User: The target is a type II toxin-antitoxin mRNA interferase toxin of the RelE/StbE family, from the Microgenomates group: MLKIKNTGRFDKEYRLLVQDNPELAGLVTKQVELFVKNPKDTRIRNHKLTKSMLGKWAFGVTGDIRIVYEWQGKNVVRFLAIGGHSEVYN

The starting design is a 64-residue minibinder: MSEAERKFDELLDELEEGHDAEEFVAALEFYGIIIKELKENGEPSETTNEKFDKFVEAVKAKRQ

Backbone model:
Amino acid sequence: MLKIKNTGRFDKEYRLLVQDNPELAGLVTKQVELFVKNPKDTRIRNHKLTKSMLGKWAFGVTGDIRIVYEWQGKNVVRFLAIGGHSEVYN
Amino acid sequence: MSEAERKFDELLDELEEGHDAEEFVAALEFYGIIIKELKENGEPSETTNEKFDKFVEAVKAKRQ
């Protein structure tokens, strides 16, 4: 059973996105549900990150929006950031 | 807007570090519904408030 840890950055970024466009909440929850059921589902485009983000992963929410996360054990993930490409890899 | 943020903070305080994925997803969904209703109606509907309160109580019950 997968557990998800939040971070302050993810929480702040999520709230800002939804305050700007509430419809994004449905898209986010849909993609998170797919991730939880099968992280290898091709629809979420889950992948390892490199360089300064080594050890971290990302999966897609919409075309531009993604969630960056890391594993903290075999059944625990920690959501680090959400946003567009230029926002989350910095 | 502050009331929605306060409700969301309250929910996060009731969840342990490391939420069950199902509870985490539900919390994200509630935030979206609350914000949408604030924008459309100026406040969350009575139905949304009732569902949210029941969800928070269910989370509390699992931790006792």

Where do they meet?

Advisor: The site spans the target's N-terminal strand, around I4, and a helical surface that includes Y14, R15, V18, T29 and V32. The binder's first helix lies by target D11 and R15, its loop pairs with the strand, and its second helix lays a row of mostly hydrophobic side chains across the site. All structures and binding effects here come from computation rather than measurement.

User: With the start as the working design, what does G18A+L28E do?

Advisor: Predicted affinity falls sharply. Binder G18 sits in the loop, just grazing target I4 and K5, while L28 on the second helix rests against target Y14. The candidate has no reliable modelled placement, so its contacts are unknown. Burying a carboxylate or losing glycine's flexibility could each be costly.

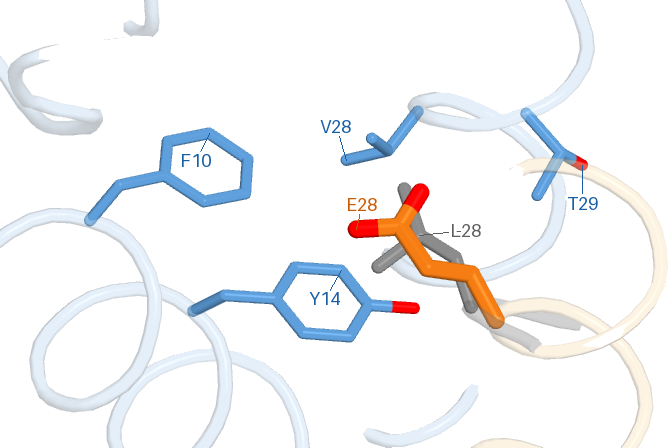
L28E, with the candidate overlaid on the earlier pose, shows the old side chain in gray, the new in orange, and target F10, Y14, V28 and T29 in blue. Only one of the repeated predictions is pictured each time, with dashes for its possible hydrogen bonds; the text counts only contacts that most of the models share.

User: What about I35E?

Advisor: It is predicted to be tolerated, with no clear gain, so the working design stays. On the second helix, I35 touches target V18, Q19 and P22, and glutamate keeps V18 and Q19. Its methylenes may stand in for isoleucine while the charge stays exposed.

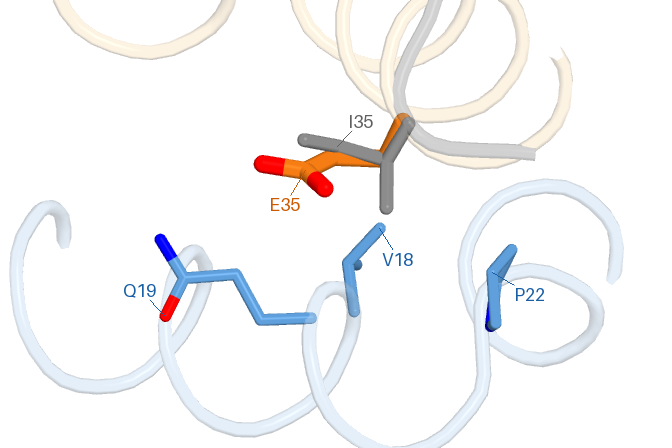
I35E is shown beside target V18, Q19 and P22.

User: How does Y31W fare?

Advisor: This candidate ranks lower. Binder Y31 lies against target Y14, R15 and V18 and hydrogen-bonds to Q19. Tryptophan keeps only Y14 and R15, which suggests that a larger ring cannot replace tyrosine's shape and hydroxyl.

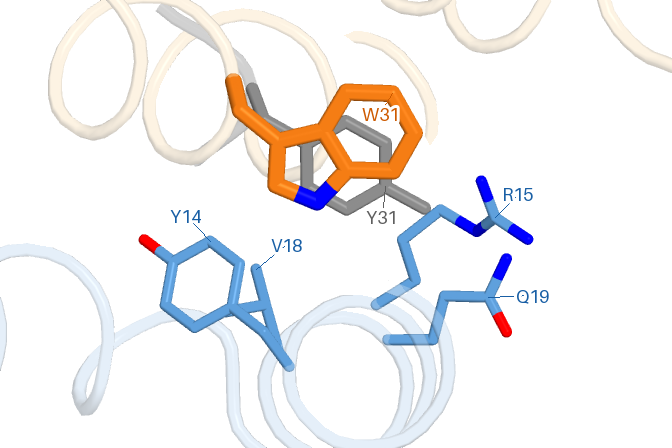
Y31W appears with target Y14, R15, V18 and Q19.

User: And E29D+I35L?

Advisor: The modelled interface deteriorates. Binder position 29 is peripheral with either acid, but L35 retains only target V18, giving up Q19 and P22. Binder Y31 also loses its hydrogen bond to target Q19. Leucine's different branching may be responsible, although the pair leaves that unresolved.

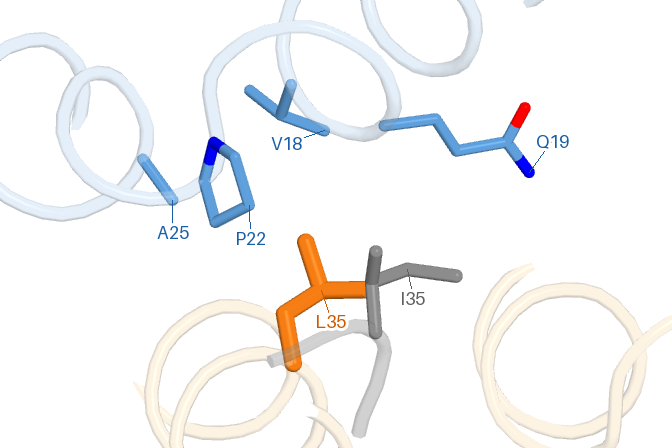
I35L is drawn near target V18, Q19, P22 and A25.

User: What happens with G32K?

Advisor: Predicted affinity falls. G32, on the second helix, faces target V18, P22 and A25 with little contact. Lysine reaches A25, but binder V25 loses target T29 and V32. A long side chain in this gap plausibly shifts how the helix sits.

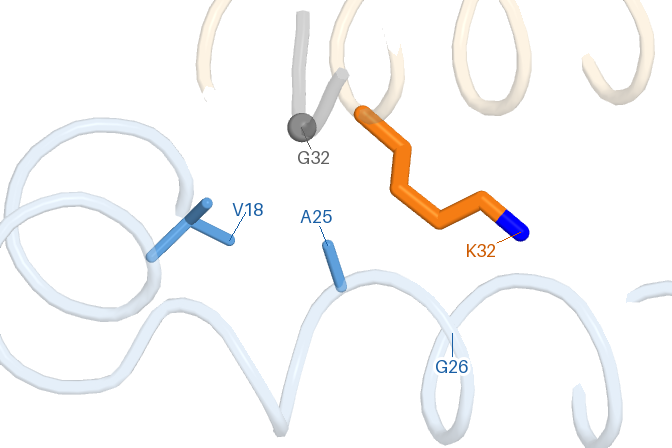
G32K is shown with target V18, A25 and G26.

User: What is the effect of A21D?

Advisor: It is predicted to be damaging. At the start of the second helix, A21 nestles among target L2, I4 and V36 and shares a backbone hydrogen bond with L2. Aspartate keeps that bond and adds its own to the L2 backbone, yet loses I4. The extra bond probably cannot repay the cost of putting a charge among hydrophobic residues.

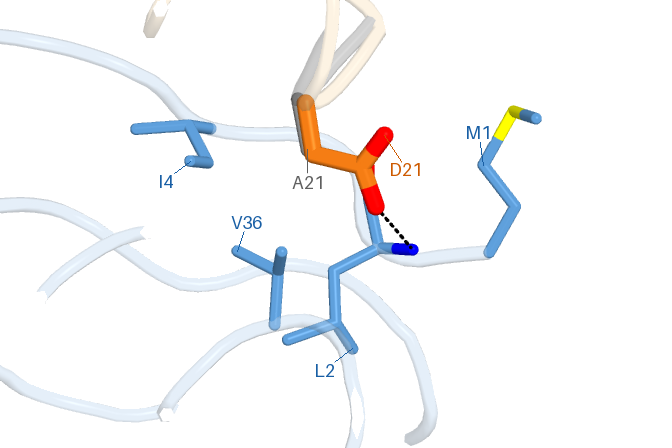
A21D appears among target M1, L2, I4 and V36.

User: And V25H, a turn along that helix?

Advisor: The candidate ranks far lower. Binder V25 fits against target T29, V32 and E33. Histidine still touches T29 and E33 and hydrogen-bonds to the T29 backbone, but leaves V32. This spot seems to suit a compact nonpolar group over a bulkier polar ring.

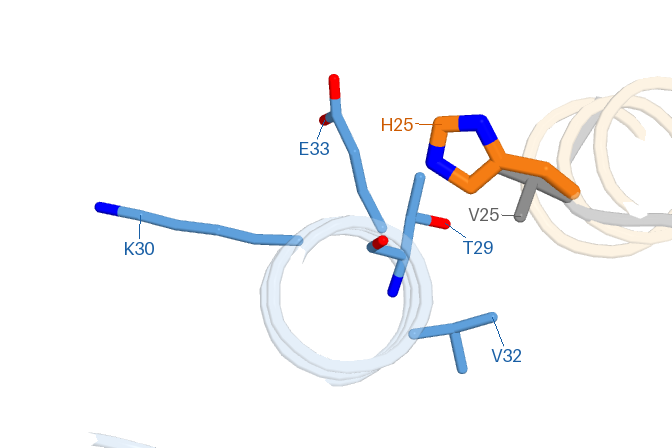
V25H is drawn against target T29, K30, V32 and E33.

User: What does K36P do?

Advisor: It is predicted to be severely damaging. Binder K36 only brushes target P22, and the candidate cannot be placed on the target with confidence. Proline lacks the amide hydrogen used in helical bonding, so a disrupted second helix is a likelier cause than a lost contact.

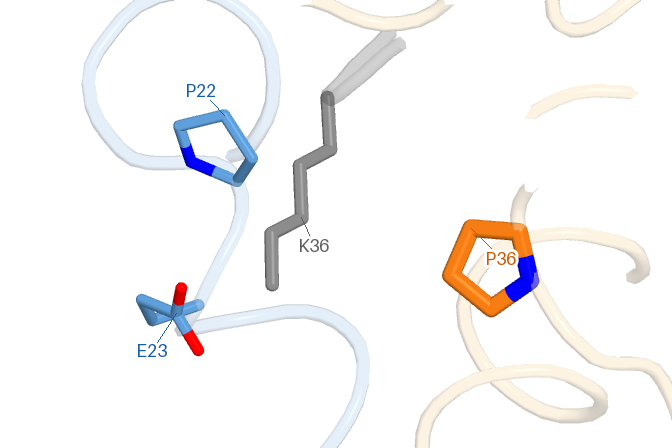
K36P, with the candidate overlaid on the earlier pose, is shown near target P22 and E23.

User: How about A21V+Y31L?

Advisor: Predicted affinity falls steeply. V21 keeps alanine's hydrophobic neighbours but loses the backbone hydrogen bond to target L2. L31 touches only target Y14, giving up R15, V18 and the bond to Q19. Either loss could matter, and the working design remains the start.

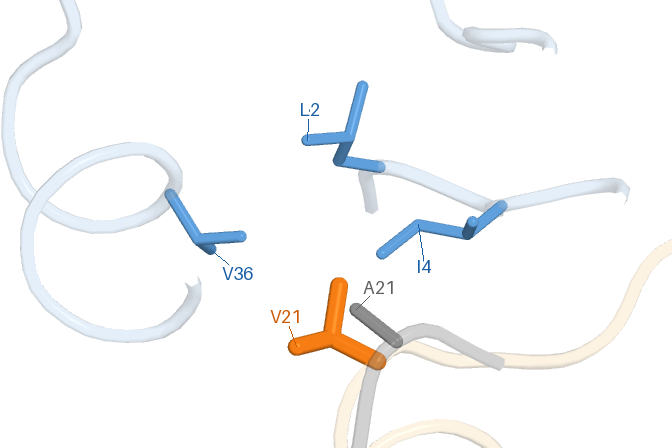
A21V appears with target L2, I4 and V36.

User: What comes of H19W, in the loop?

Advisor: Predicted affinity rises, and this becomes the working design. Tryptophan preserves histidine's backbone pairing with target I4 and adds a hydrogen bond to N6. Next door, binder D20 gains a salt bridge with target K3. Some contacts elsewhere go, including binder F24 with target N6, but firmer anchoring along the strand appears to outweigh them.

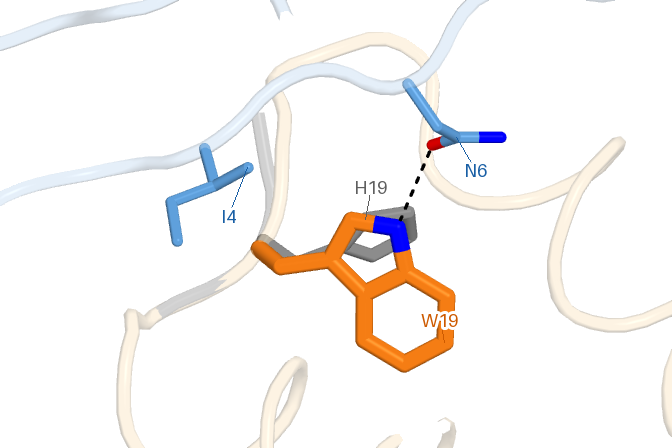
H19W is shown beside target I4 and N6.

User: On that background, what does D9Y+E16Q do?

Advisor: The modelled interface improves, and both mutations are carried forward. On the first helix, D9 forms a salt bridge with target R15, whereas Y9 lies against both Y14 and R15. Loop position 16 makes only glancing contact before and after. Binder F8 gains target Y14, and binder L12 gains a backbone hydrogen bond to target N6. The first helix may be better seated, though neither mutation can take sole credit.

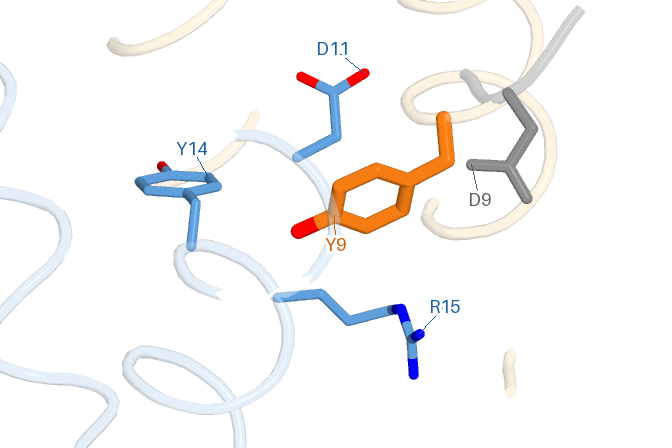
D9Y is drawn with target D11, Y14 and R15.

User: And L12F+L28K?

Advisor: This pair ranks far lower. F12 keeps leucine's contact with target D11 but loses N6. Binder L28, in the working design, touches target Y14, T29 and V32; lysine keeps Y14 and forms a salt bridge with D11, but abandons T29 and V32. That trade may be a poor one, though this candidate alone cannot apportion the blame.

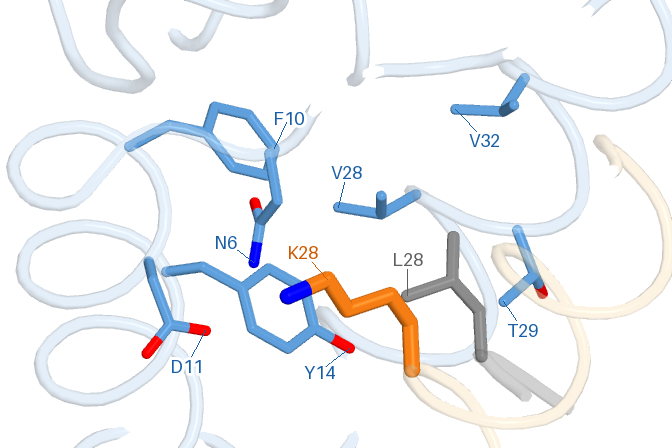
L28K appears amid target N6, F10, D11, Y14, V28, T29 and V32.

User: What about Y9D+E17P?

Advisor: Predicted affinity falls. D9 recovers its salt bridge with target R15 but lacks tyrosine's contact with Y14, and binder L12 loses target N6. Position 17 skims target K5 either way. This fits a preference for tyrosine at binder position 9, but proline might also constrain the loop unfavorably.

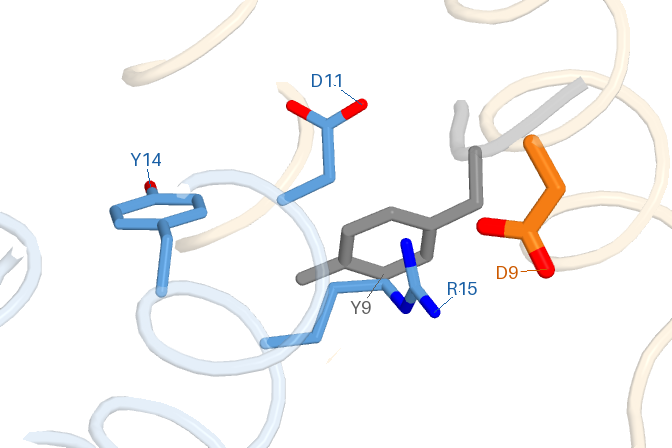
Y9D is shown with target D11, Y14 and R15.

User: How does L28Q fare?

Advisor: The modelled interface deteriorates. Glutamine touches target Y14 and hydrogen-bonds to it, but lets go of T29 and V32. Together with the candidates carrying glutamate and lysine here, this suggests that the patch prefers a hydrophobic side chain even to a neutral polar one.

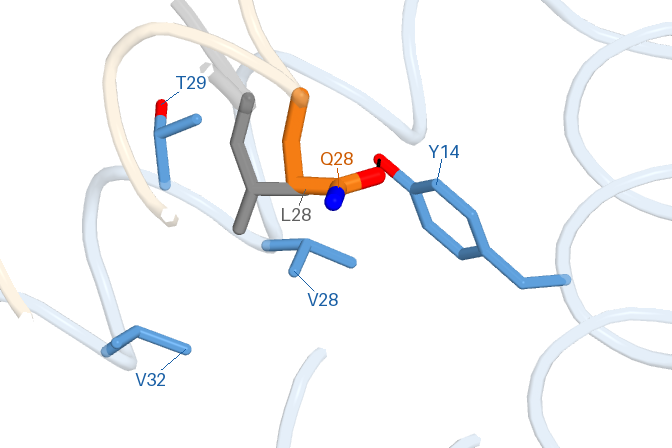
L28Q is drawn beside target Y14, V28, T29 and V32.

User: And its neighbour, E29S?

Advisor: It ranks about level, so the working design keeps E29. Glutamate touches target T29 but sits near the negative charge of target E33. Serine removes the repulsion and most of the contact, effects that may cancel or simply be small.

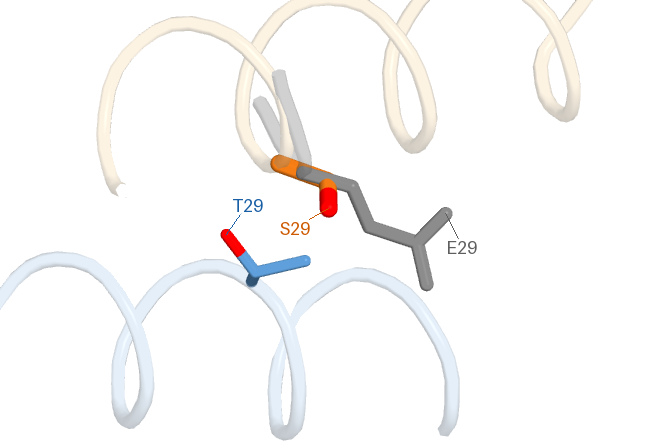
E29S appears next to target T29.

User: What does E5F do on the first helix?

Advisor: Predicted affinity falls a long way. Both side chains have only marginal contact with target Q19, so the local contacts do not explain the result. Farther along, binder F8 loses target Y14, and binder L12 loses target D11 and its bond to N6, hinting that the helix shifts.

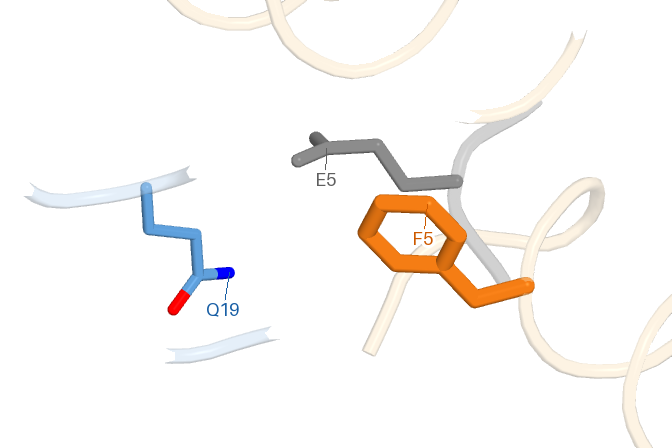
E5F is shown near target Q19.

User: How about W19F+F24L?

Advisor: The combination is predicted to be highly damaging. F19 keeps the backbone pairing with target I4 but, lacking the indole NH, makes no hydrogen bond to N6. Binder F24 contacts target I4, V32 and F79, and the smaller leucine no longer reaches V32. Both losses may contribute.

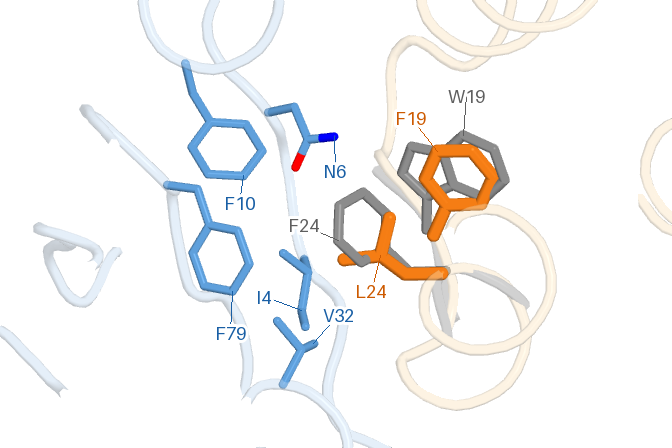
F24L and W19F are drawn with target I4, N6, F10, V32 and F79.

User: What does L12F do by itself?

Advisor: It ranks higher and joins the working design. Like leucine, F12 touches target N6 and D11 and keeps the backbone hydrogen bond to N6. Around it, binder Q16 gains backbone pairing with target N6, binder Y9 hydrogen-bonds to target Q19, and binder F8 reaches target R15, although binder A21 loses target I4. The larger ring may settle the helix and loop. This also points to L28K as the likely problem in the earlier pair.

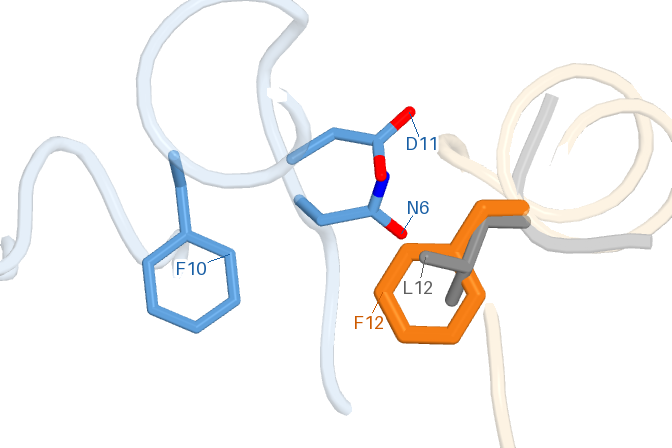
L12F appears beside target N6, F10 and D11.

User: Which design is best overall?

Advisor: The one carrying D9Y+L12F+E16Q+H19W ranks far higher than the start, and its interface is confidently predicted. Its sequence is: MSEAERKFYELFDELQEGWDAEEFVAALEFYGIIIKELKENGEPSETTNEKFDKFVEAVKAKRQ

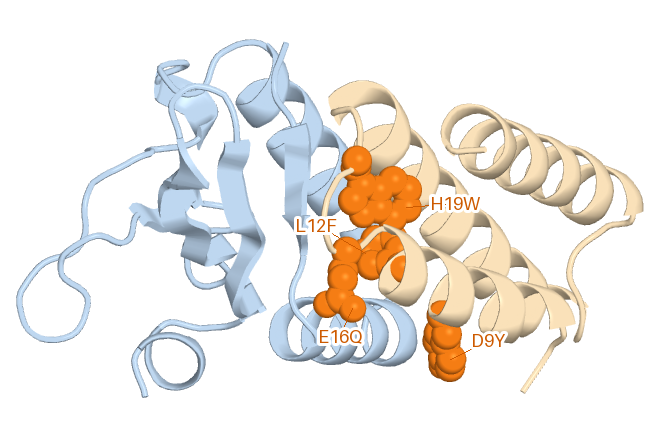
The final complex shows the target in pale blue and the binder in pale orange, with side chains that differ from the start as orange spheres.

User: What does this target want from a binder?

Advisor: The predictions favor a hydrophobic face on the second helix: small A21 by target L2 and V36, aromatic F24 by target I4, F10, V32 and F79, compact V25 by target V32, and L28 bridging target Y14, T29 and V32. Binder Y31 supplies both a ring for target Y14, R15 and V18 and a hydroxyl for Q19.

They also favor backbone pairing with target L2, I4 and N6, supported by a hydrogen-bonding tryptophan at binder position 19 and phenylalanine at 12. Binder Y9 appears to suit the surface by target R15, although its support, like that for F24, comes from paired mutations.

Binder positions 29 and 35 tolerate serine and glutamate, respectively. The predictions disfavor polar or charged replacements at 21, 25 and 28, even when these add a hydrogen bond or salt bridge. They also argue against phenylalanine at 5, lysine at 32 and proline at 36, so a position with little target contact is not necessarily free to change.